The starting design was an 88-residue minibinder modelled against a helicase, possibly a single domain of that protein. All structures and binding outcomes here were estimated by computation and have not been measured.

Target sequence: MKFRFLLWMLGLLMARASRNNPAFQQQLAGKDLTFQLQTADGKVARHFVVNDQRIRSASGTVAEPAFAIVFRDAAFGFDTLQAKNNQLAFMKGIQDKDIQIKGNPALVIWFQGLVKYLKPRKKTA

Starting binder sequence: SLKEIKLKKLEKKLKRQDDRLEALLDENPDLSVSAYKHAPDYKKYKETGEKKKIKVPGMTEDEIYEAFEDIFNTIKRIEKTEKEIAAV

Predicted starting complex, target first:
Amino acid sequence: MKFRFLLWMLGLLMARASRNNPAFQQQLAGKDLTFQLQTADGKVARHFVVNDQRIRSASGTVAEPAFAIVFRDAAFGFDTLQAKNNQLAFMKGIQDKDIQIKGNPALVIWFQGLVKYLKPRKKTA
Amino acid sequence: SLKEIKLKKLEKKLKRQDDRLEALLDENPDLSVSAYKHAPDYKKYKETGEKKKIKVPGMTEDEIYEAFEDIFNTIKRIEKTEKEIAAV
Repeated sequence: MKFRFLLWMLGLLMARASRNNPAFQQQLAGKDLTFQLQTADGKVARHFVVNDQRIRSASGTVAEPAFAIVFRDAAFGFDTLQAKNNQLAFMKGIQDKDIQIKGNPALVIWFQGLVKYLKPRKKTA
Repeated sequence: SLKEIKLKKLEKKLKRQDDRLEALLDENPDLSVSAYKHAPDYKKYKETGEKKKIKVPGMTEDEIYEAFEDIFNTIKRIEKTEKEIAAV
């Protein structure tokens, strides 16, 4: 499924940005937490460990993440993370209950701020 | 071609709308957290007129609902523009 690969790529991009992008690094200051992204059926999941202004990731869930973002299914999760405007996609998904947030919503907003640093400028078809 | 011109115009409009949404959400972090938390409640309010009590530090209930209207109307405008782009 393309969503599993997308989550793996997200982890790689975040790890790279945590080493190489000062603005991204500033967003990690003071954070020591694990978060996860997953589908509701649990078939696709990845957790992200933030420590010492670095991010690492691995497949699967952890017992007590600081927050989890639960997408209704893999296709929806793929489309949401590929959306040009993450704030829009998340707000609409939450409004329609296609996205469930477990844990602190303020940390989800922080996560969306991280993702903005990872998206290349894309030509629109 | 005319399709390419129309798409470029719509994409510029979409960019302005996206920037507006980002500005609305970034201006007040407490309001933004509340908007994420209460997005389903606001949808119900628009459908039924029933207001749920919502607290945001430093804001009155009227100010909160006015700000939510700005946020969620911007979201609707973006969705409309995205549908127009898909129809081209």

Three binder helices lay against a mostly helical patch of the target. The first reached target N85, Q87, L88 and K116. The second ran across target M91, I94, Q95, D96, P105, A106, I109 and Q112, and the third covered target L88, M91, K92 and Q95. Each mutant was made from the running best, initially this design, and compared with it.

P40L changed a proline in the binder's second helix that rested on target I94 and Q95. One would expect this mutant to bind more weakly than the running best. It could not be placed on the target with confidence. Proline is compact and restricts the backbone, and leucine may have disturbed both the fit and the local helix shape.

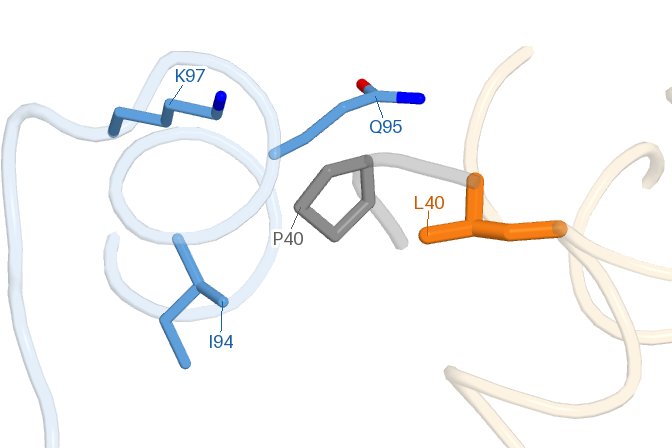
P40L overlaid on the earlier pose, with the old side chain in gray, the new one in orange and target I94, Q95 and K97 in blue. The close-ups each come from a single predicted structure, whose polar contacts are dashed; the description keeps to bonds found in a majority of the models.

Y36E replaced a second-helix tyrosine that lay against target M91, I94, I109 and Q112 and hydrogen-bonded to Q112. The mutant was predicted to lose a great deal of affinity, and no reliable pose emerged. Glutamate probably left this largely hydrophobic hollow underfilled while bringing in a charge that is costly to bury.

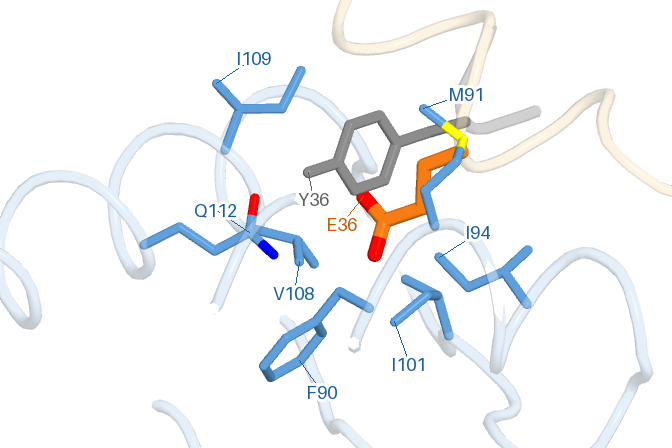
Y36E on the earlier pose, among target M91, I94, I109 and Q112.

P40Y+K43H changed the same proline along with binder K43, which touched target Q95 and formed a salt bridge with target D96. The computed verdict on binding was much worse, with the placement uncertain. Tyrosine may have been too bulky, and the shorter, mostly neutral histidine would poorly replace lysine's charge, but the two effects could not be separated.

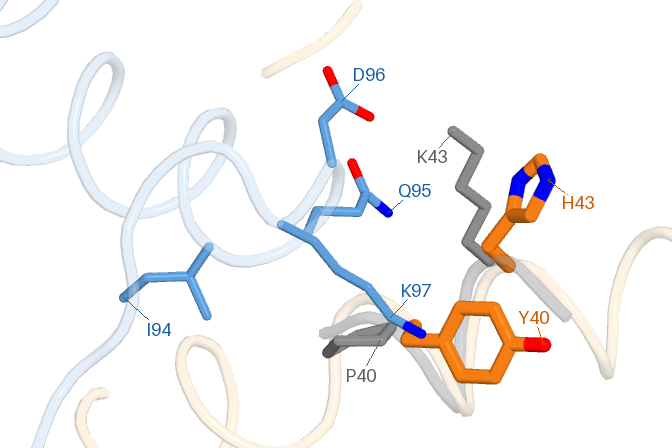
P40Y+K43H on the earlier pose, beside target I94, Q95, D96 and K97.

D26W+S32M altered first-helix D26, which had no lasting target contact, and second-helix S32, which grazed target I109. The prediction was for weaker binding than the running best. No dependable pose was found, and the sparse original contacts did not explain the loss.

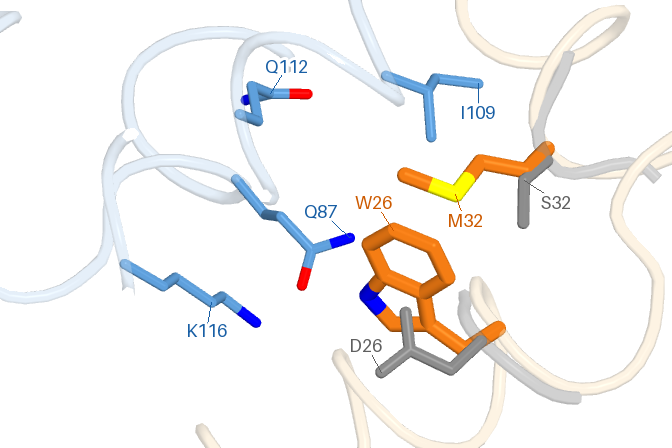
D26W+S32M near target Q87, I109, Q112 and K116.

L25K+E82K put lysines in place of first-helix L25, which leaned on target Q87, and third-helix E82, which brushed target L88. This pair was modelled as a far looser binder, without a trustworthy pose. Losing leucine's nonpolar packing was a plausible cause, though neither change was tested alone.

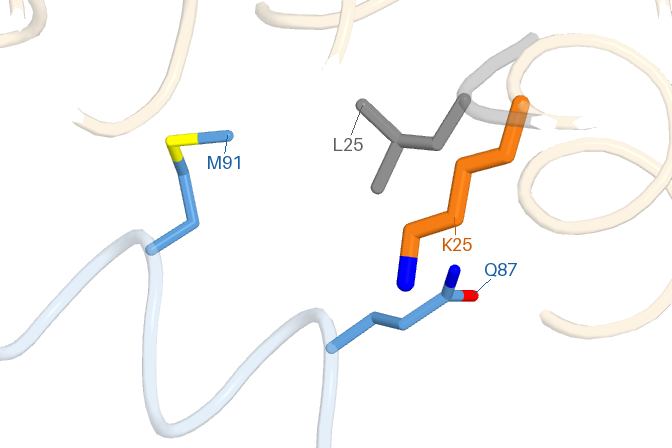
L25K on the earlier pose, near target Q87 and M91.

E11H+Y36F changed binder E11, which made no steady contact, and removed the hydroxyl from Y36, the hydrogen-bonding partner of target Q112. One would expect the mutant to hold the target less tightly. Its position was unresolved. Phenylalanine keeps the ring but cannot make that bond, which may explain a decline milder than with Y36E, although E11H could also have contributed.

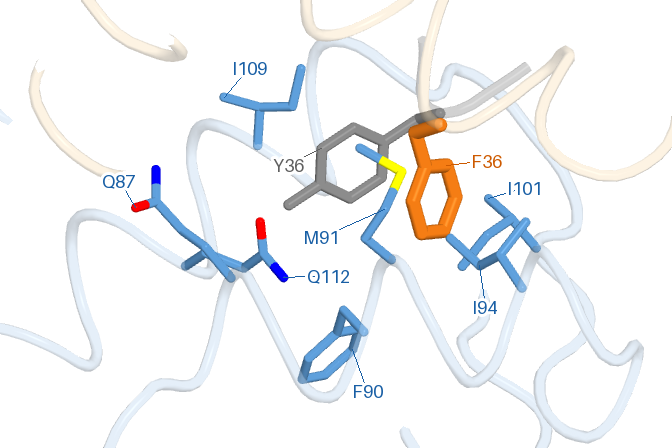
Y36F on the earlier pose, surrounded by target M91, I94, I109 and Q112.

V33I added one carbon to a second-helix valine that sat on target P105 and A106. Predicted affinity fell sharply, and the model gave no firm pose. The valine's fit against these small residues may have been quite particular, though its contacts alone did not account for so large a drop.

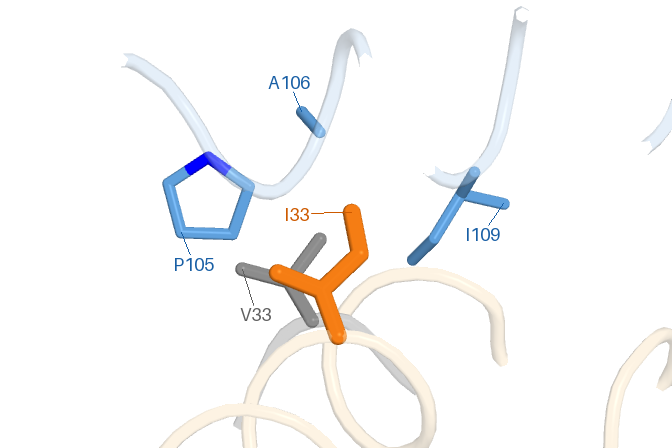
V33I on the earlier pose, facing target P105, A106 and I109.

E11D+K43Q shortened the noncontacting binder E11 and neutralized K43, the partner of target D96. Binding was judged much worse in the computation, and the arrangement of the complex was in doubt. Glutamine cannot form a salt bridge, making that loss the likelier, though unproven, cause.

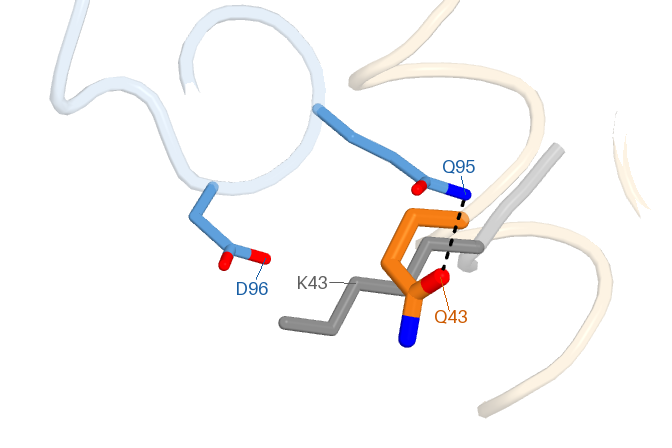
K43Q beside target Q95 and D96.

L25F+K43I placed an aromatic ring where binder L25 met target Q87, and a branched hydrophobic group where K43 met target Q95 and D96. The mutant was expected to show weaker binding than the running best. It had no convincing pose. Isoleucine offers nothing to an aspartate's charge, consistent with a need for lysine here, while the ring's effect remained unknown.

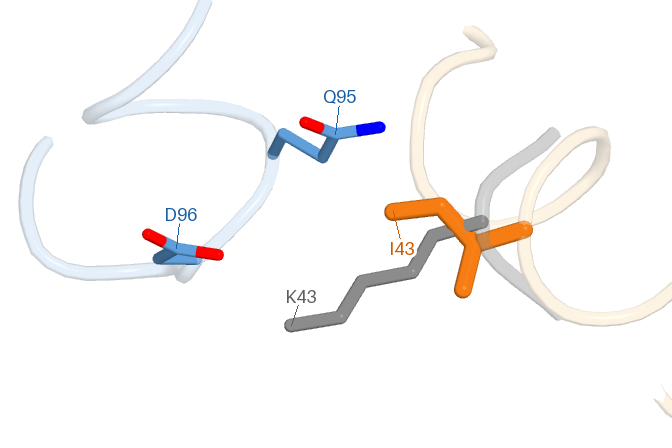
K43I on the earlier pose, next to target Q95 and D96.

V33Y+E82V changed the binder's valine on target P105 and A106 and its glutamate at the edge of target L88. The pair came out as a looser binder in the prediction, with no secure placement. Valine again seemed the better fit at 33, but size alone could not be the reason, since this tyrosine-bearing mutant suffered less than V33I.

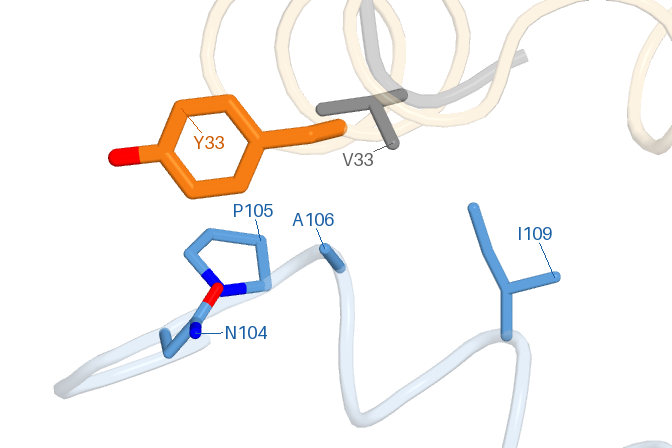
V33Y near target N104, P105, A106 and I109.

P40V+E79D replaced the binder's proline on target I94 and Q95 and shortened third-helix E79, which packed and formed a salt bridge with target K92. One would expect a weaker hold on the target. The pose was unreliable. Valine lacks proline's backbone constraint and aspartate has less reach than glutamate, so either might have been responsible.

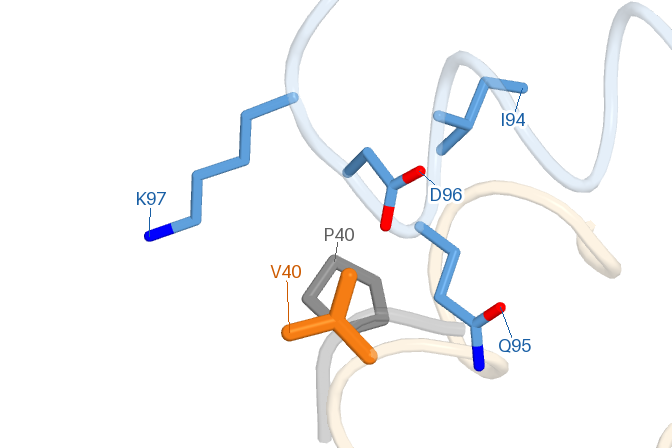
P40V on the earlier pose, against target I94, Q95, D96 and K97.

S32T+E82Y enlarged two binder residues that only skimmed the target, at I109 and L88 respectively. The mutant was predicted to give up much of its affinity and could not be confidently positioned. Branched threonine is less comfortable in a helix, but the slight original contacts offered no clear explanation.

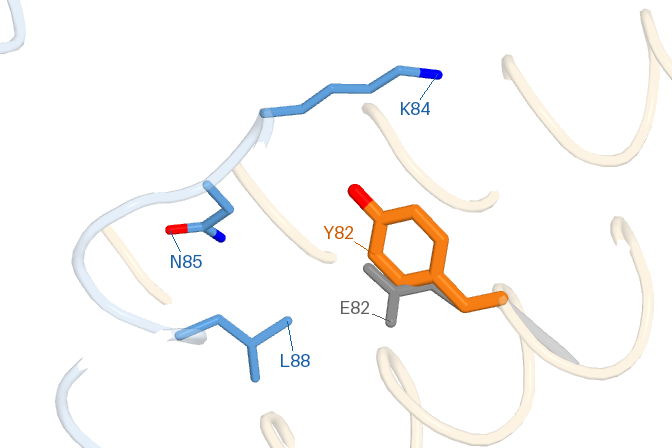
E82Y on the earlier pose, near target K84, N85 and L88.

E11A+E82Q removed two negative charges from the binder, one without a steady target partner and one just touching target L88. The modelled verdict was far poorer binding, and no pose stood out. The contacts did not reveal why.

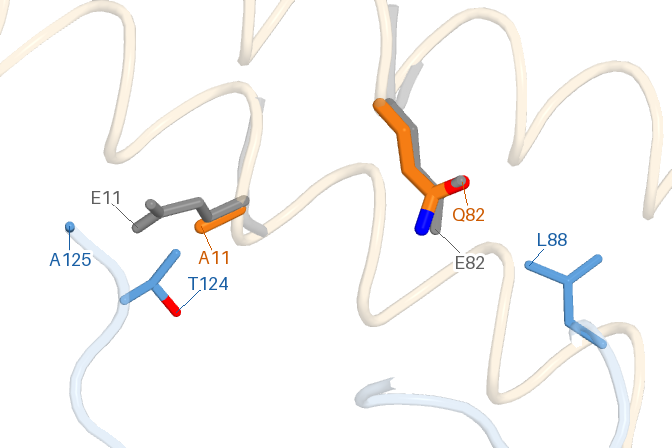
E11A+E82Q on the earlier pose, with target L88, T124 and A125.

L21Y+A39L enlarged first-helix L21, which lay on target L88, and second-helix A39, which lay on target Q95. Much weaker binding than the running best was expected, and the placement was ambiguous. Either larger side chain could have held the helices away from the target.

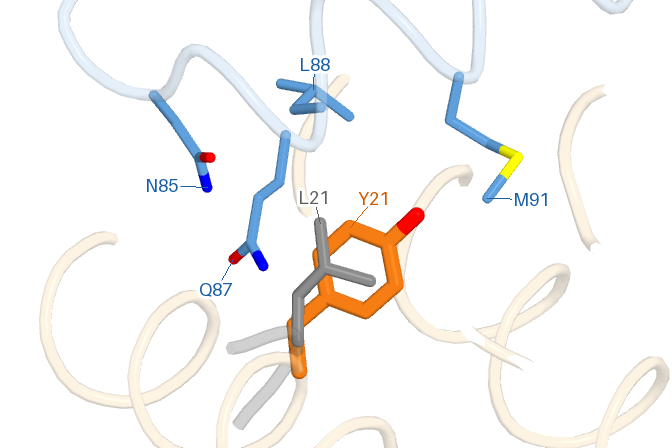
L21Y on the earlier pose, by target N85, Q87, L88 and M91.

E11K+F72L reversed the charge of the noncontacting binder E11 and replaced third-helix F72, which covered target M91 and Q95. The prediction marked this binder as far looser, with no credible pose. Leucine probably covered the methionine less well than a broad ring did, though the charge reversal may also have mattered.

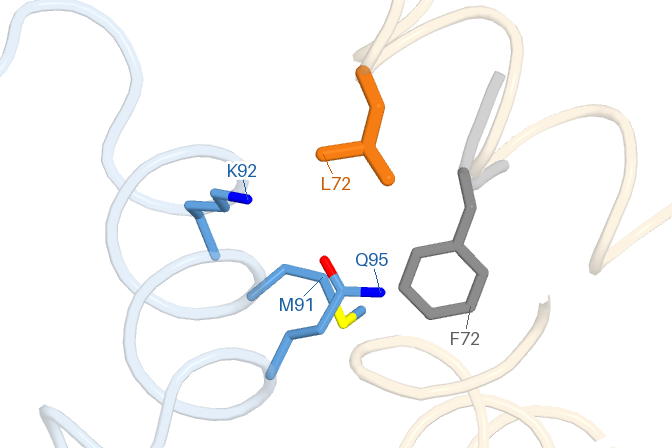
F72L on the earlier pose, opposite target M91, K92 and Q95.

D18N+D26E made two conservative changes in the binder's first helix, where D18 hydrogen-bonded to target N85 and D26 had no stable partner. One would expect this mutant to bind more tightly, and it became the running best. N18 kept the bond to N85, while E26 still made no lasting contact. A neutral amide may suit the target's asparagine better, or glutamate may have steadied the helix, but the contacts could not distinguish these ideas.

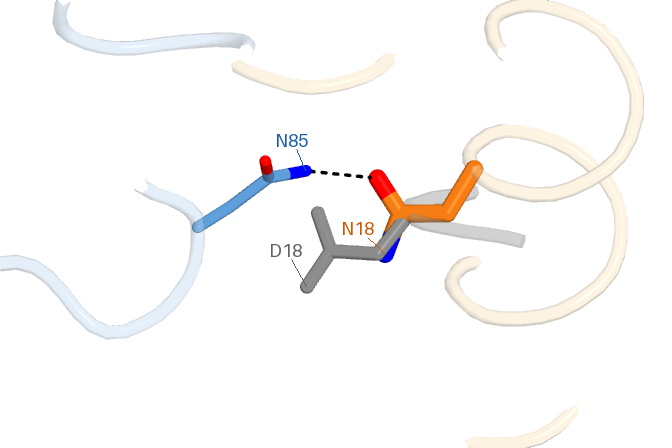
D18N beside target N85.

L25N+E82V, made with D18N+D26E in place, changed the binder's leucine on target Q87 and its glutamate bordering target L88. The mutant was predicted to lose affinity heavily, and its pose was indeterminate. Like L25K, it put a polar group at 25, suggesting a need for nonpolar packing there, although E82V could share the blame.

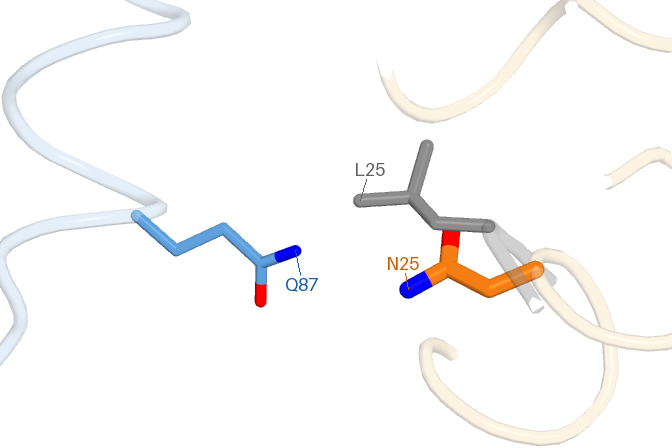
L25N on the earlier pose, next to target Q87.

K76E+E82K swapped two charges on the binder's third helix, where K76 had no consistent target contact and E82 brushed target L88. The computed verdict was improved binding, and both changes were carried forward. E76 remained out of steady contact and K82 still only grazed L88, so any benefit was presumably indirect, perhaps electrostatic. The presence of E82K here also pointed to L25K as the likelier culprit in their earlier pairing.

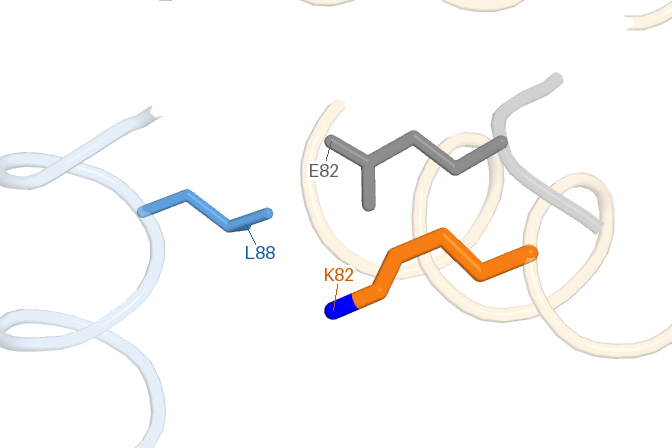
E82K at the edge of target L88.

S32K lengthened the binder's serine that skimmed target I109. This mutant was expected to show stronger binding than the running best, and it was kept. K32 packed against I109 and hydrogen-bonded to target Q87. Elsewhere, binder L25 gained contact with target M91, while binder L21 lost its hold on target L88. Lysine probably suited the site by combining a long nonpolar stem with a polar tip, a pairing that neither methionine nor threonine offered.

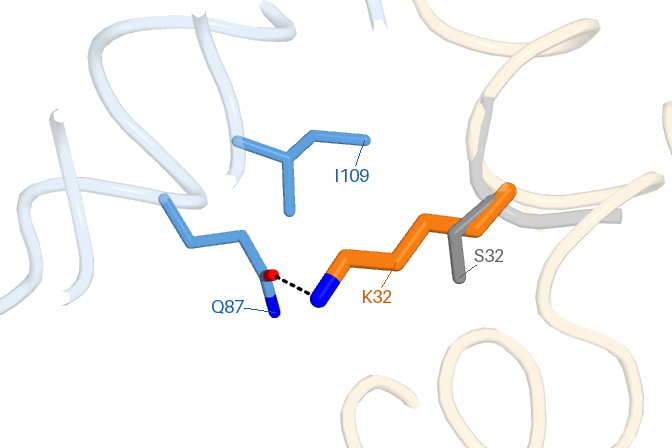
S32K with target Q87 and I109.

The best design overall was D18N+D26E+S32K+K76E+E82K, which had a confidently modelled interface and was predicted to bind far better than the start.

Final binder sequence: SLKEIKLKKLEKKLKRQNDRLEALLEENPDLKVSAYKHAPDYKKYKETGEKKKIKVPGMTEDEIYEAFEDIFNTIERIEKTKKEIAAV

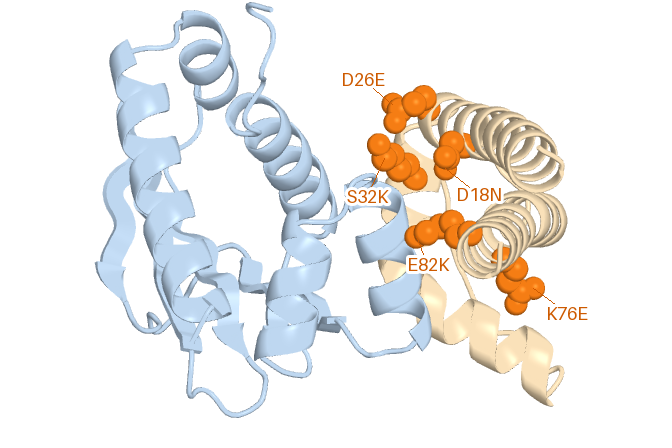
The final complex, with the target in pale blue, the binder in pale orange and the changed side chains as orange spheres.

For this target, the predictions favored keeping the central contacts and refining their edges. On the binder's second helix, that meant tyrosine at 36 for target M91, I94, I109 and Q112, valine at 33 for target P105 and A106, and compact A39 and P40 against target I94 and Q95. Binder L25 and F72 supplied nonpolar cover for target M91, while I75 and I78, which were never varied, covered target L88. Around this core, the favored polar partners were lysine at 43 for target D96, lysine at 32 for target Q87 and I109, and asparagine at 18 for target N85.

The predictions argued against a charge at 36, polar residues at 25, larger residues at 33 or 40, and removal of the positive charge at 43. Evidence from paired changes remained tentative, including the benefit of N18, E26, E76 and K82. The clearest single gain came from giving a rim position enough length to pack on a hydrophobic target residue and reach a polar one nearby.